Engineer: The target is the PB1 domain of auxin response factor 2 from Arabidopsis thaliana: RSCTKVHKQGIALGRSVDLSKFQNYEELVAELDRLFEFNGELMAPKKDWLIVYTDEENDMMLVGDDPWQEFCCMVRKIFIYTKEE

The starting binder is a nanobody, numbered sequentially rather than by an antibody scheme: EVQLVESGGGLVQPGGSLRLSCAASGFILEDDVMYWVRQAPGKGLEWVSEILVAYDIIKYPQSVRGRFTISRDNAKNTLYLQMNSLRPEDTAVYYCAKLEWADDLPPGGEGRLVRGQGTLVTVSS

Modelled complex:
Amino acid sequence: RSCTKVHKQGIALGRSVDLSKFQNYEELVAELDRLFEFNGELMAPKKDWLIVYTDEENDMMLVGDDPWQEFCCMVRKIFIYTKEE
Amino acid sequence: EVQLVESGGGLVQPGGSLRLSCAASGFILEDDVMYWVRQAPGKGLEWVSEILVAYDIIKYPQSVRGRFTISRDNAKNTLYLQMNSLRPEDTAVYYCAKLEWADDLPPGGEGRLVRGQGTLVTVSS
């Protein structure tokens, strides 16, 4: 499968990820933390960040609410937002 | 294929207003994340607005919040930046931009920021 495009709000920065390399949301979030230099903040129990995705019908949903396998089949793009914006 | 053409820049006095336009072709504006960025003389690019077009999710940095407004006209495939209460430090070349992704980009790779030629805004008395 092709890589999934991930955008971080506010810095015009995008990185790709290969979802097939992960088995669960914890692994995905750890990689996003690394790629966007969150220094562990994306993995912290208390988050100031939202991670959302769009599917092929352009509906926007929270990452983590669906079973991992269903998410991998639906996801088109991922966005990381702050609450302070 | 992707083309972005900025216009509307000029010389204005402090406190003045300008409206910038960005004519887009080669992609559908509504399907994308669009940015306005600027570059002051001798400085790097600074992000000044972001819109997730299909959802009207709009963000600004503190430096322009309350003064700049991004908008678009999907029928014309055109992006706008309304700039009010302009200050000398807003002097810069302004670009509209989007990320492009190479077909062979490996996992972890970065999208490339694609921008137009820019339009100069000079704020001076």

Analyst: Every structure and every effect on binding here is a computed prediction, not a measurement.

Engineer: With the starting nanobody as the template, in what direction, if any, would L52M and G109D move binding?

Analyst: Downward, by prediction, so the template stays. In CDR2, L52 rests against target F79, and the longer methionine also reaches target M60 and Y81. In CDR3, D109 keeps glycine's backbone bonding to target S16, but neighbouring G108 loses its hydrogen bond to target R15. Binder D31 also lets go of target K77. These losses may outweigh the wider packing.

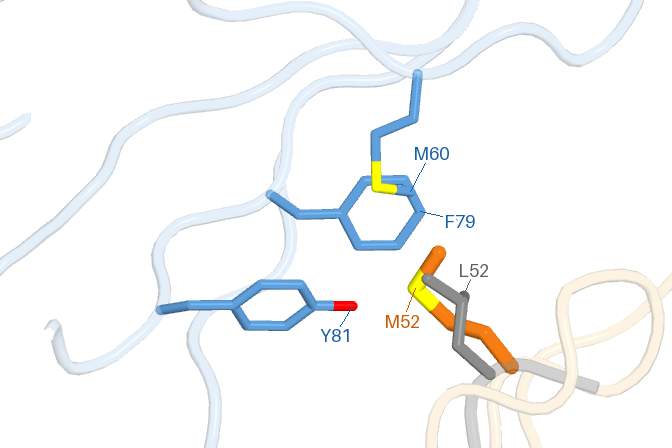
L52M beside target M60, F79 and Y81, with the old side chain gray, the new one orange and target residues blue. Only one of the repeated predictions is pictured each time, with dashes for its possible hydrogen bonds; the text follows the consensus of the predictions, so the two can differ.

Engineer: Where does the mutant with L105I and P106G land relative to the template?

Analyst: On par in the predictions, and neither is adopted. Both leucine and isoleucine at CDR3 position 105 only graze the target near C3 and S16. Binder position 106 bonds to target S16 through its backbone, which glycine can supply as well as proline.

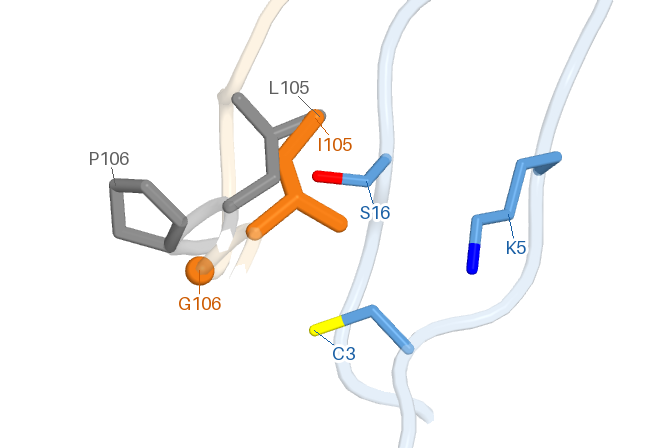
P106G and L105I near target C3, K5 and S16.

Engineer: How do E50S and G108L affect this binder compared with the template?

Analyst: It probably underperforms by a wide margin. In the template, E50 in CDR2 hydrogen-bonds to the backbone of target G10, while the G108 backbone bonds to R15 and S16 on a target strand. The mutant cannot be placed reliably. Serine may be too short and leucine may disturb the strand pairing, but both are inferences.

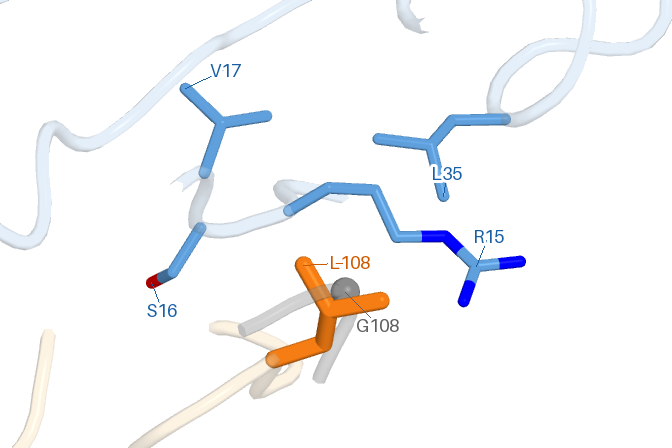
G108L with target R15, S16, V17 and L35.

Engineer: Which way, if any, would W101Y and G108M move binding?

Analyst: Sharply downward, as modelled. The template's W101, in CDR3, lies against target K5, G14 and R15, and the mutant has no dependable binding geometry to compare. A bulky hydrophobic residue again replaces G108, which casts suspicion there without clearing the tyrosine.

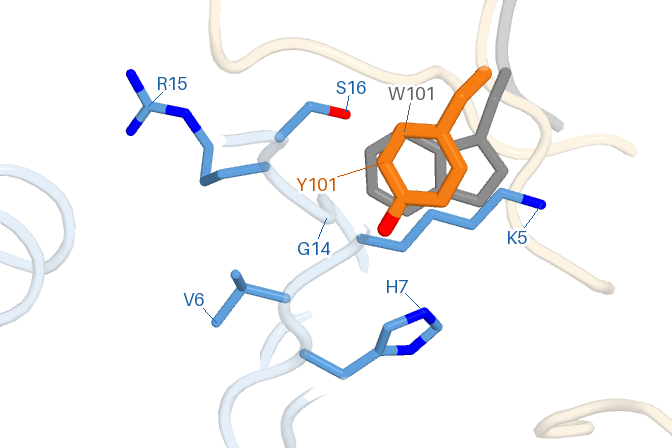
W101Y among target K5, H7, G14 and R15.

Engineer: Where do E50Y and L99Y put the binder relative to the template?

Analyst: Below it, in the predictions. Y50 leans on target Q9 but gives up glutamate's bond to target G10. In CDR3, Y99 retains leucine's packing on target A12 and L13, bonds to their backbones and reaches G14. Meanwhile binder W101 loses target R15 and binder E110 loses target L13, so fitting the larger rings may cost contacts nearby.

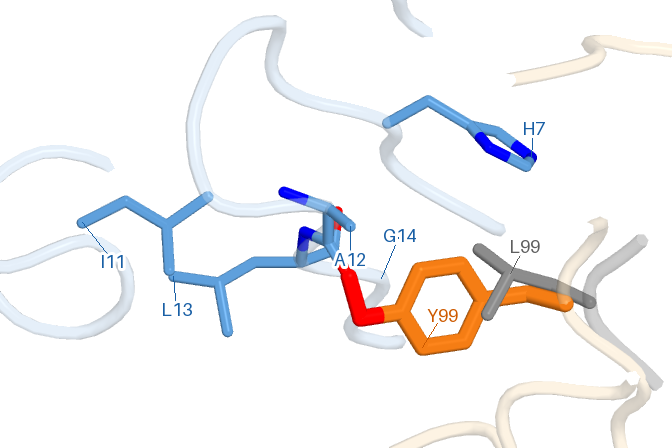
L99Y beside target A12, L13 and G14.

Engineer: Evaluate P106Y with G108E against the template.

Analyst: This mutant probably underperforms. Y106 has no lasting target contact, and the backbone bonds from binder positions 106 and 108 to the target strand are gone. E108 forms a salt bridge with target R34 but sits near the like charge of target E31. Binder P107 also leaves target C3 and D18. The new charge pairing seems a poor exchange for the loop's backbone grip.

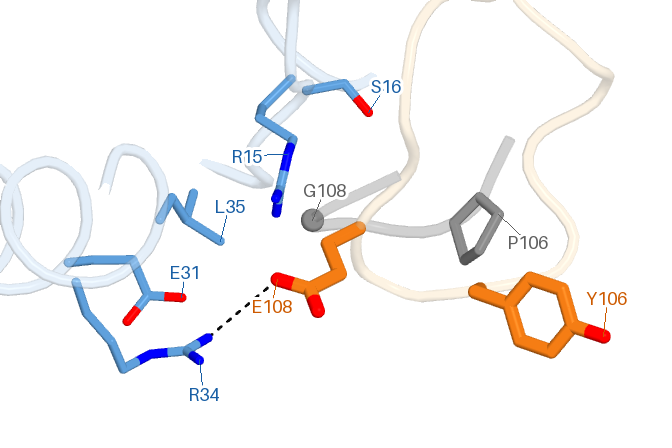
G108E and P106Y with target R15, S16, E31 and R34.

Engineer: In what direction, if any, would W101E and L105H shift binding?

Analyst: The predicted shift is downward. The mutant's placement is too uncertain to read contacts from. L105 only brushed the target, so losing the aromatic surface against target K5, G14 and R15 is the likelier cause, though the substitutions cannot be separated.

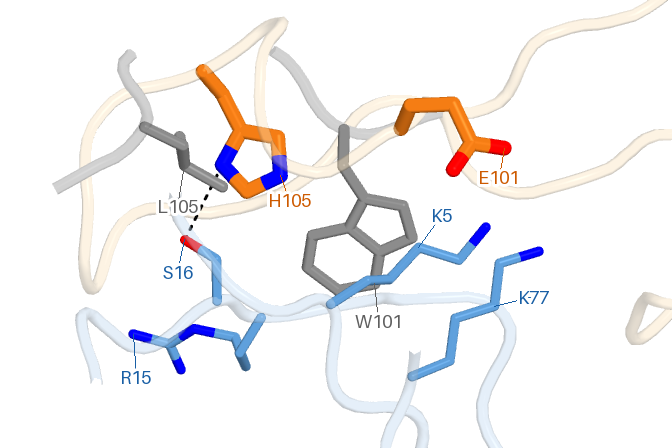
W101E and L105H near target K5, R15, S16 and K77, with the old binder laid onto the new pose.

Engineer: Where does the mutant with L105W and G111L land?

Analyst: Far below the template by prediction, with no trustworthy pose. G111 normally pairs backbone to backbone with target G14, and leucine may be too large for such a close approach. Tryptophan also adds considerable bulk at the lightly engaged position 105, so either could contribute.

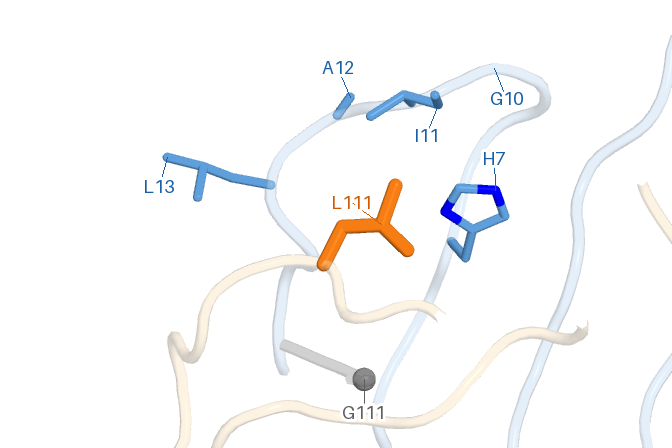
G111L near target H7, G10, A12 and L13, with the old binder laid onto the new pose.

Engineer: How does the binder fare with P106W and P107Q?

Analyst: It probably falls short of the template. W106 keeps the backbone bond to target S16. Q107 trades proline's packing on target C3 for V17, stays against D18 and hydrogen-bonds to target E31. However, binder G108 loses some of its bonding to target R15 and S16. Removing both prolines may loosen the loop that positions it.

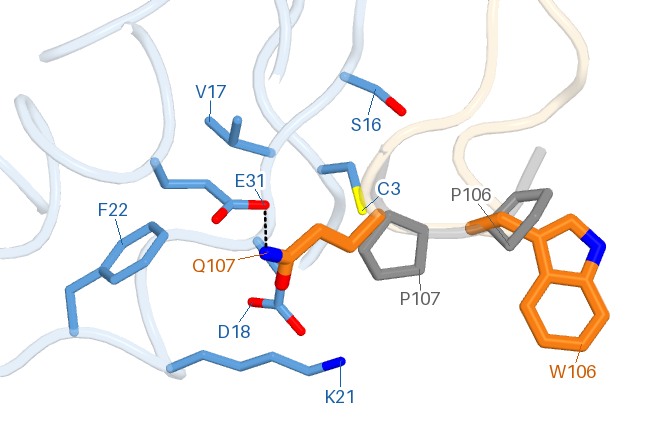
P107Q and P106W with target C3, S16, V17, D18 and E31.

Engineer: Which way, if any, would W101F and G108D move binding?

Analyst: Downward, as computed. F101 covers the same target residues as tryptophan. D108 keeps the main-chain pairing with target S16, touches target L35 and forms a salt bridge with R34, but approaches the negative target E31. Each mutant replacing G108 has fared worse, suggesting that glycine suits this spot, although a second substitution always comes along.

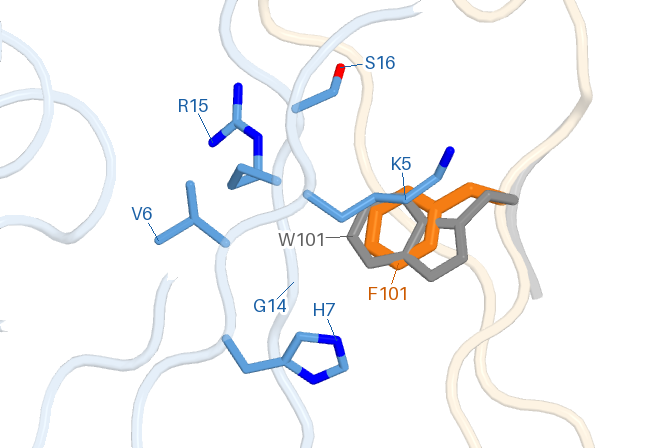
W101F among target K5, H7, G14 and R15.

Engineer: Where do Y35W and L99F leave the binder relative to the template?

Analyst: Far below it, in the predictions. Binder Y35, in CDR1, and L99 both rest on target A12, with L99 also meeting L13. No reliable complex emerges for the mutant. Enlarging both side chains may leave too little room for this target loop.

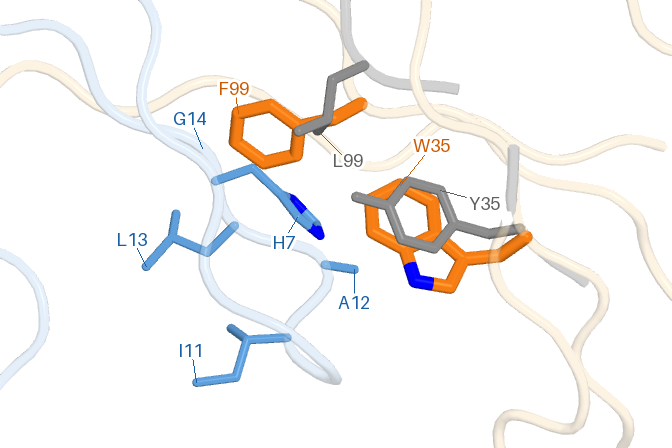
L99F and Y35W around target I11, A12 and L13.

Engineer: Evaluate W101F with P107D.

Analyst: It probably matches the template, which is retained. F101 preserves tryptophan's contacts and adds target H7. D107 leaves target C3 but bonds to the backbone of target D18 and forms a salt bridge with K21. Binder V33 loses its packing on target H7 and F79, so gains and losses may cancel.

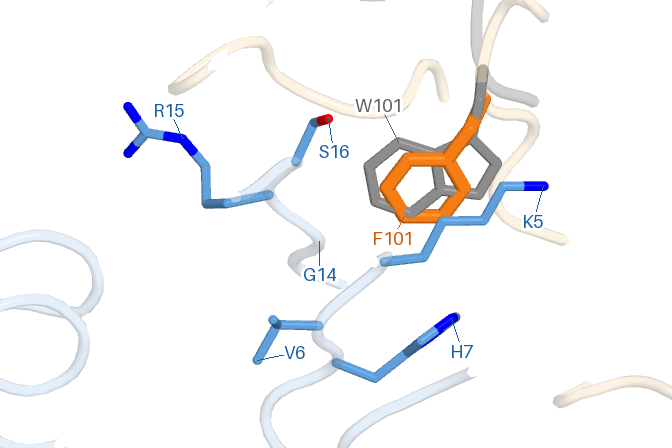
W101F with target K5, H7, G14 and R15.

Engineer: In what direction, if any, would Y55H and G111A move binding?

Analyst: Upward, by prediction, and this becomes the template. In CDR2, H55 keeps tyrosine's packing on target N58 and M60 and its bond to the N58 backbone, giving up T54. A111 retains the backbone pairing with target G14 and now packs against it too. A methyl group may fill a space too small for leucine, but either substitution could account for the gain.

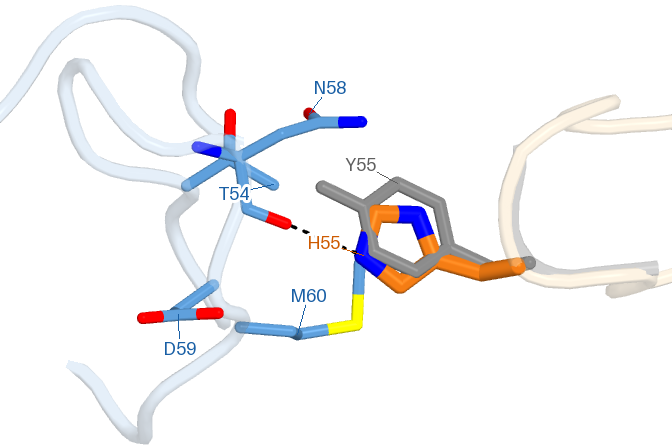
Y55H beside target T54, N58 and M60.

Engineer: Where does a mutant with H55Y and R112E land against this template?

Analyst: Below it, as modelled, so H55 and R112 stay. Tyrosine regains target T54 and bonds further to N58, while neither residue at CDR3 position 112 holds a steady target contact. Binder G108 and G109 lose some bonding to target S16. Contacts at the substituted sites do not explain the drop, and the accompanying charge reversal prevents a clean verdict on histidine.

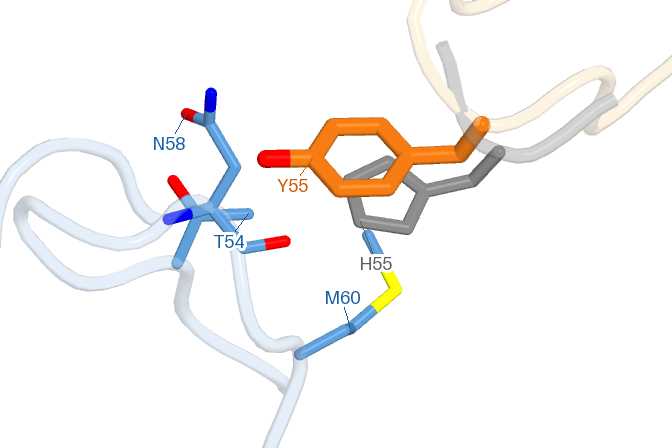
H55Y beside target T54, N58 and M60.

Engineer: How do L99D and W101F affect the binder?

Analyst: It probably outperforms the template slightly, and both carry forward. D99 gives up leucine's contact with target A12, keeps L13, bonds to the G14 backbone and forms a salt bridge with target K5. F101 stays on target K5 and R15 while exchanging H7 and G14 for T4 and S16. Binder D32 also pairs with target K5, suggesting that this lysine welcomes acidic neighbours.

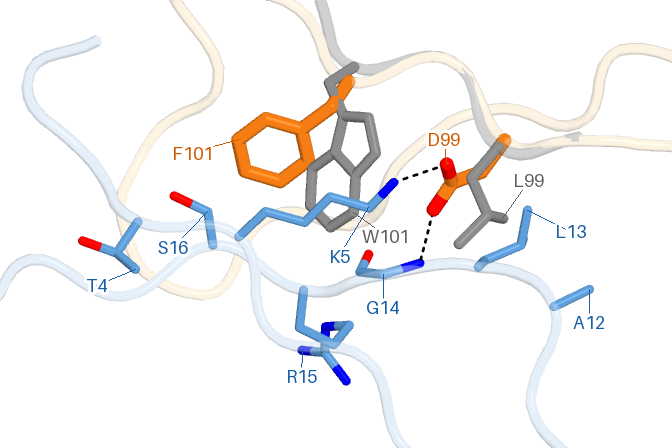
W101F and L99D with target T4, K5, L13, G14, R15 and S16.

Engineer: Which way, if any, would L52N and R112E take binding?

Analyst: Downward in the predictions, leaving the template unchanged. N52 replaces leucine's packing on target F79 with a hydrogen bond to Y81, and binder D32 loses its salt bridge to target K5. Position 112 only skims target L13 with either charge. A polar amide may be a poor substitute for hydrophobic cover on F79, though R112E could share the blame.

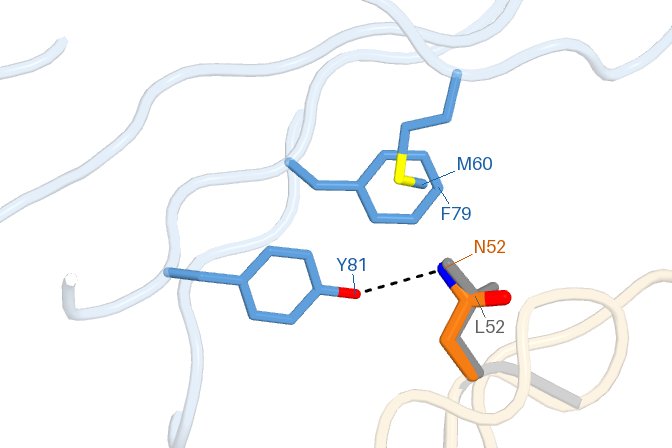
L52N near target M60, F79 and Y81.

Engineer: Where does L52N land when paired with D99L?

Analyst: It is predicted below the template, so neither is kept. N52 again swaps target F79 for a bond to Y81. L99 lies against target H7, A12 and L13, but target K5 loses its salt bridges to binder positions 99 and 32. This fits a preference for leucine at 52 and aspartate at 99 without isolating either.

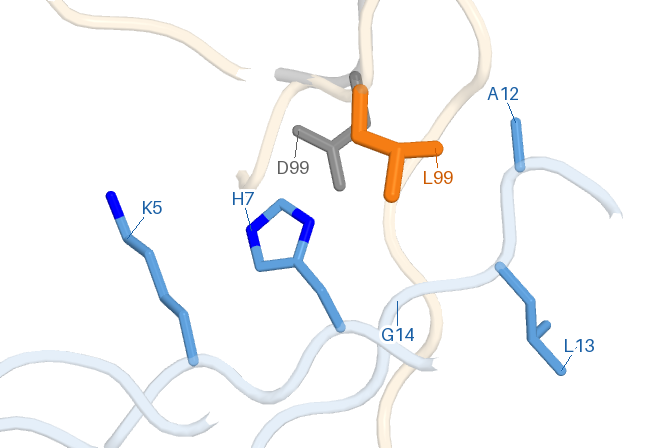
D99L among target K5, H7, A12, L13 and G14.

Engineer: Evaluate Y35S with P106S against the template.

Analyst: This mutant probably outperforms it and becomes the template. S35 gives up tyrosine's hydrogen bond and packing with target H7 and only grazes A12. S106 keeps the backbone bond to target S16, and binder D32 gains a salt bridge with target K77. The substituted residues' own contacts do not explain the gain; less crowding or a more adaptable CDR3 are possibilities.

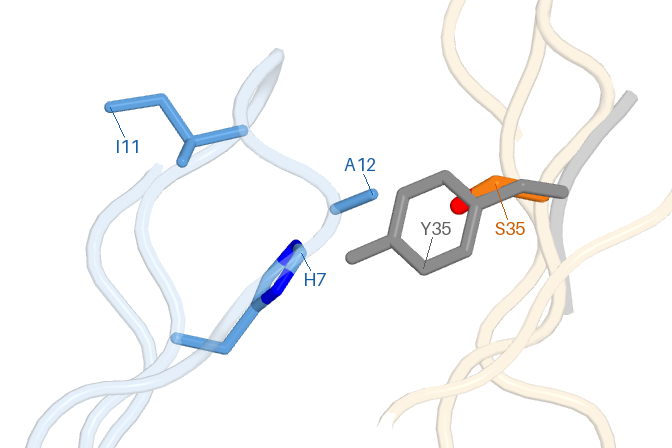
Y35S beside target H7, I11 and A12.

Engineer: In what direction, if any, would E50H and K59L move binding?

Analyst: Steeply downward, by prediction. H50 keeps contact with target Q9 and G10 but lacks glutamate's hydrogen bond to target H7. L59, also in CDR2, retains lysine's packing on target Q9 and Y81 and adds F79. Binder V33 loses target H7 and F79, and D99 loses target L13. Disruption around H7 may matter, as may removing both charges.

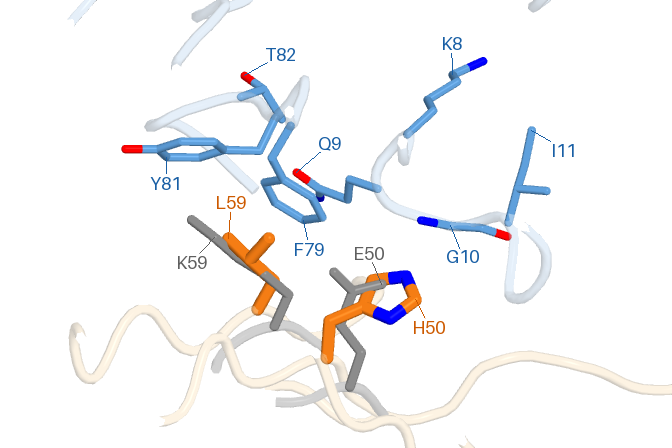
E50H and K59L with target Q9, G10, F79 and Y81.

Engineer: Which design comes out best overall?

Analyst: The one carrying Y35S, Y55H, L99D, W101F, P106S and G111A. It is predicted to bind far better than the start, with a confidently modelled interface: EVQLVESGGGLVQPGGSLRLSCAASGFILEDDVMSWVRQAPGKGLEWVSEILVAHDIIKYPQSVRGRFTISRDNAKNTLYLQMNSLRPEDTAVYYCAKDEFADDLSPGGEARLVRGQGTLVTVSS

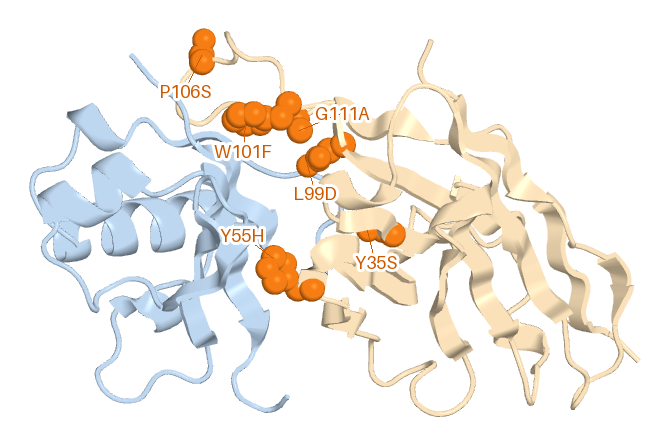
The final complex, with the target pale blue, the binder pale orange and side chains that differ from the start as orange spheres.

Engineer: What does this target want from a binder?

Analyst: The predictions favor a CDR3 whose backbone pairs with target G14 through S16, with glycines at 108 and 109 and a small residue such as alanine at 111. They favor an aromatic ring at 101 over target K5 and R15, and acidic side chains at 32 and 99 to meet target K5, with D32 also reaching K77. Binder E50 supplies hydrogen bonds to target H7 and G10, with K59 alongside on target Q9 and Y81. Hydrophobic V33, L52 and I57 cover the target's M60, F79 and Y81 patch, and H55 meets target N58. Serine is accommodated at binder positions 35 and 106.

The predictions disfavor replacing G108, adding bulk at 111 or at 35 and 99 together, putting asparagine at 52 or glutamate at 101, and giving up E50. Because the substitutions come in pairs, these preferences remain inferences. Extra side-chain contacts often accompany weaker predicted binding, so each is best weighed against the backbone bonds and packing lost elsewhere.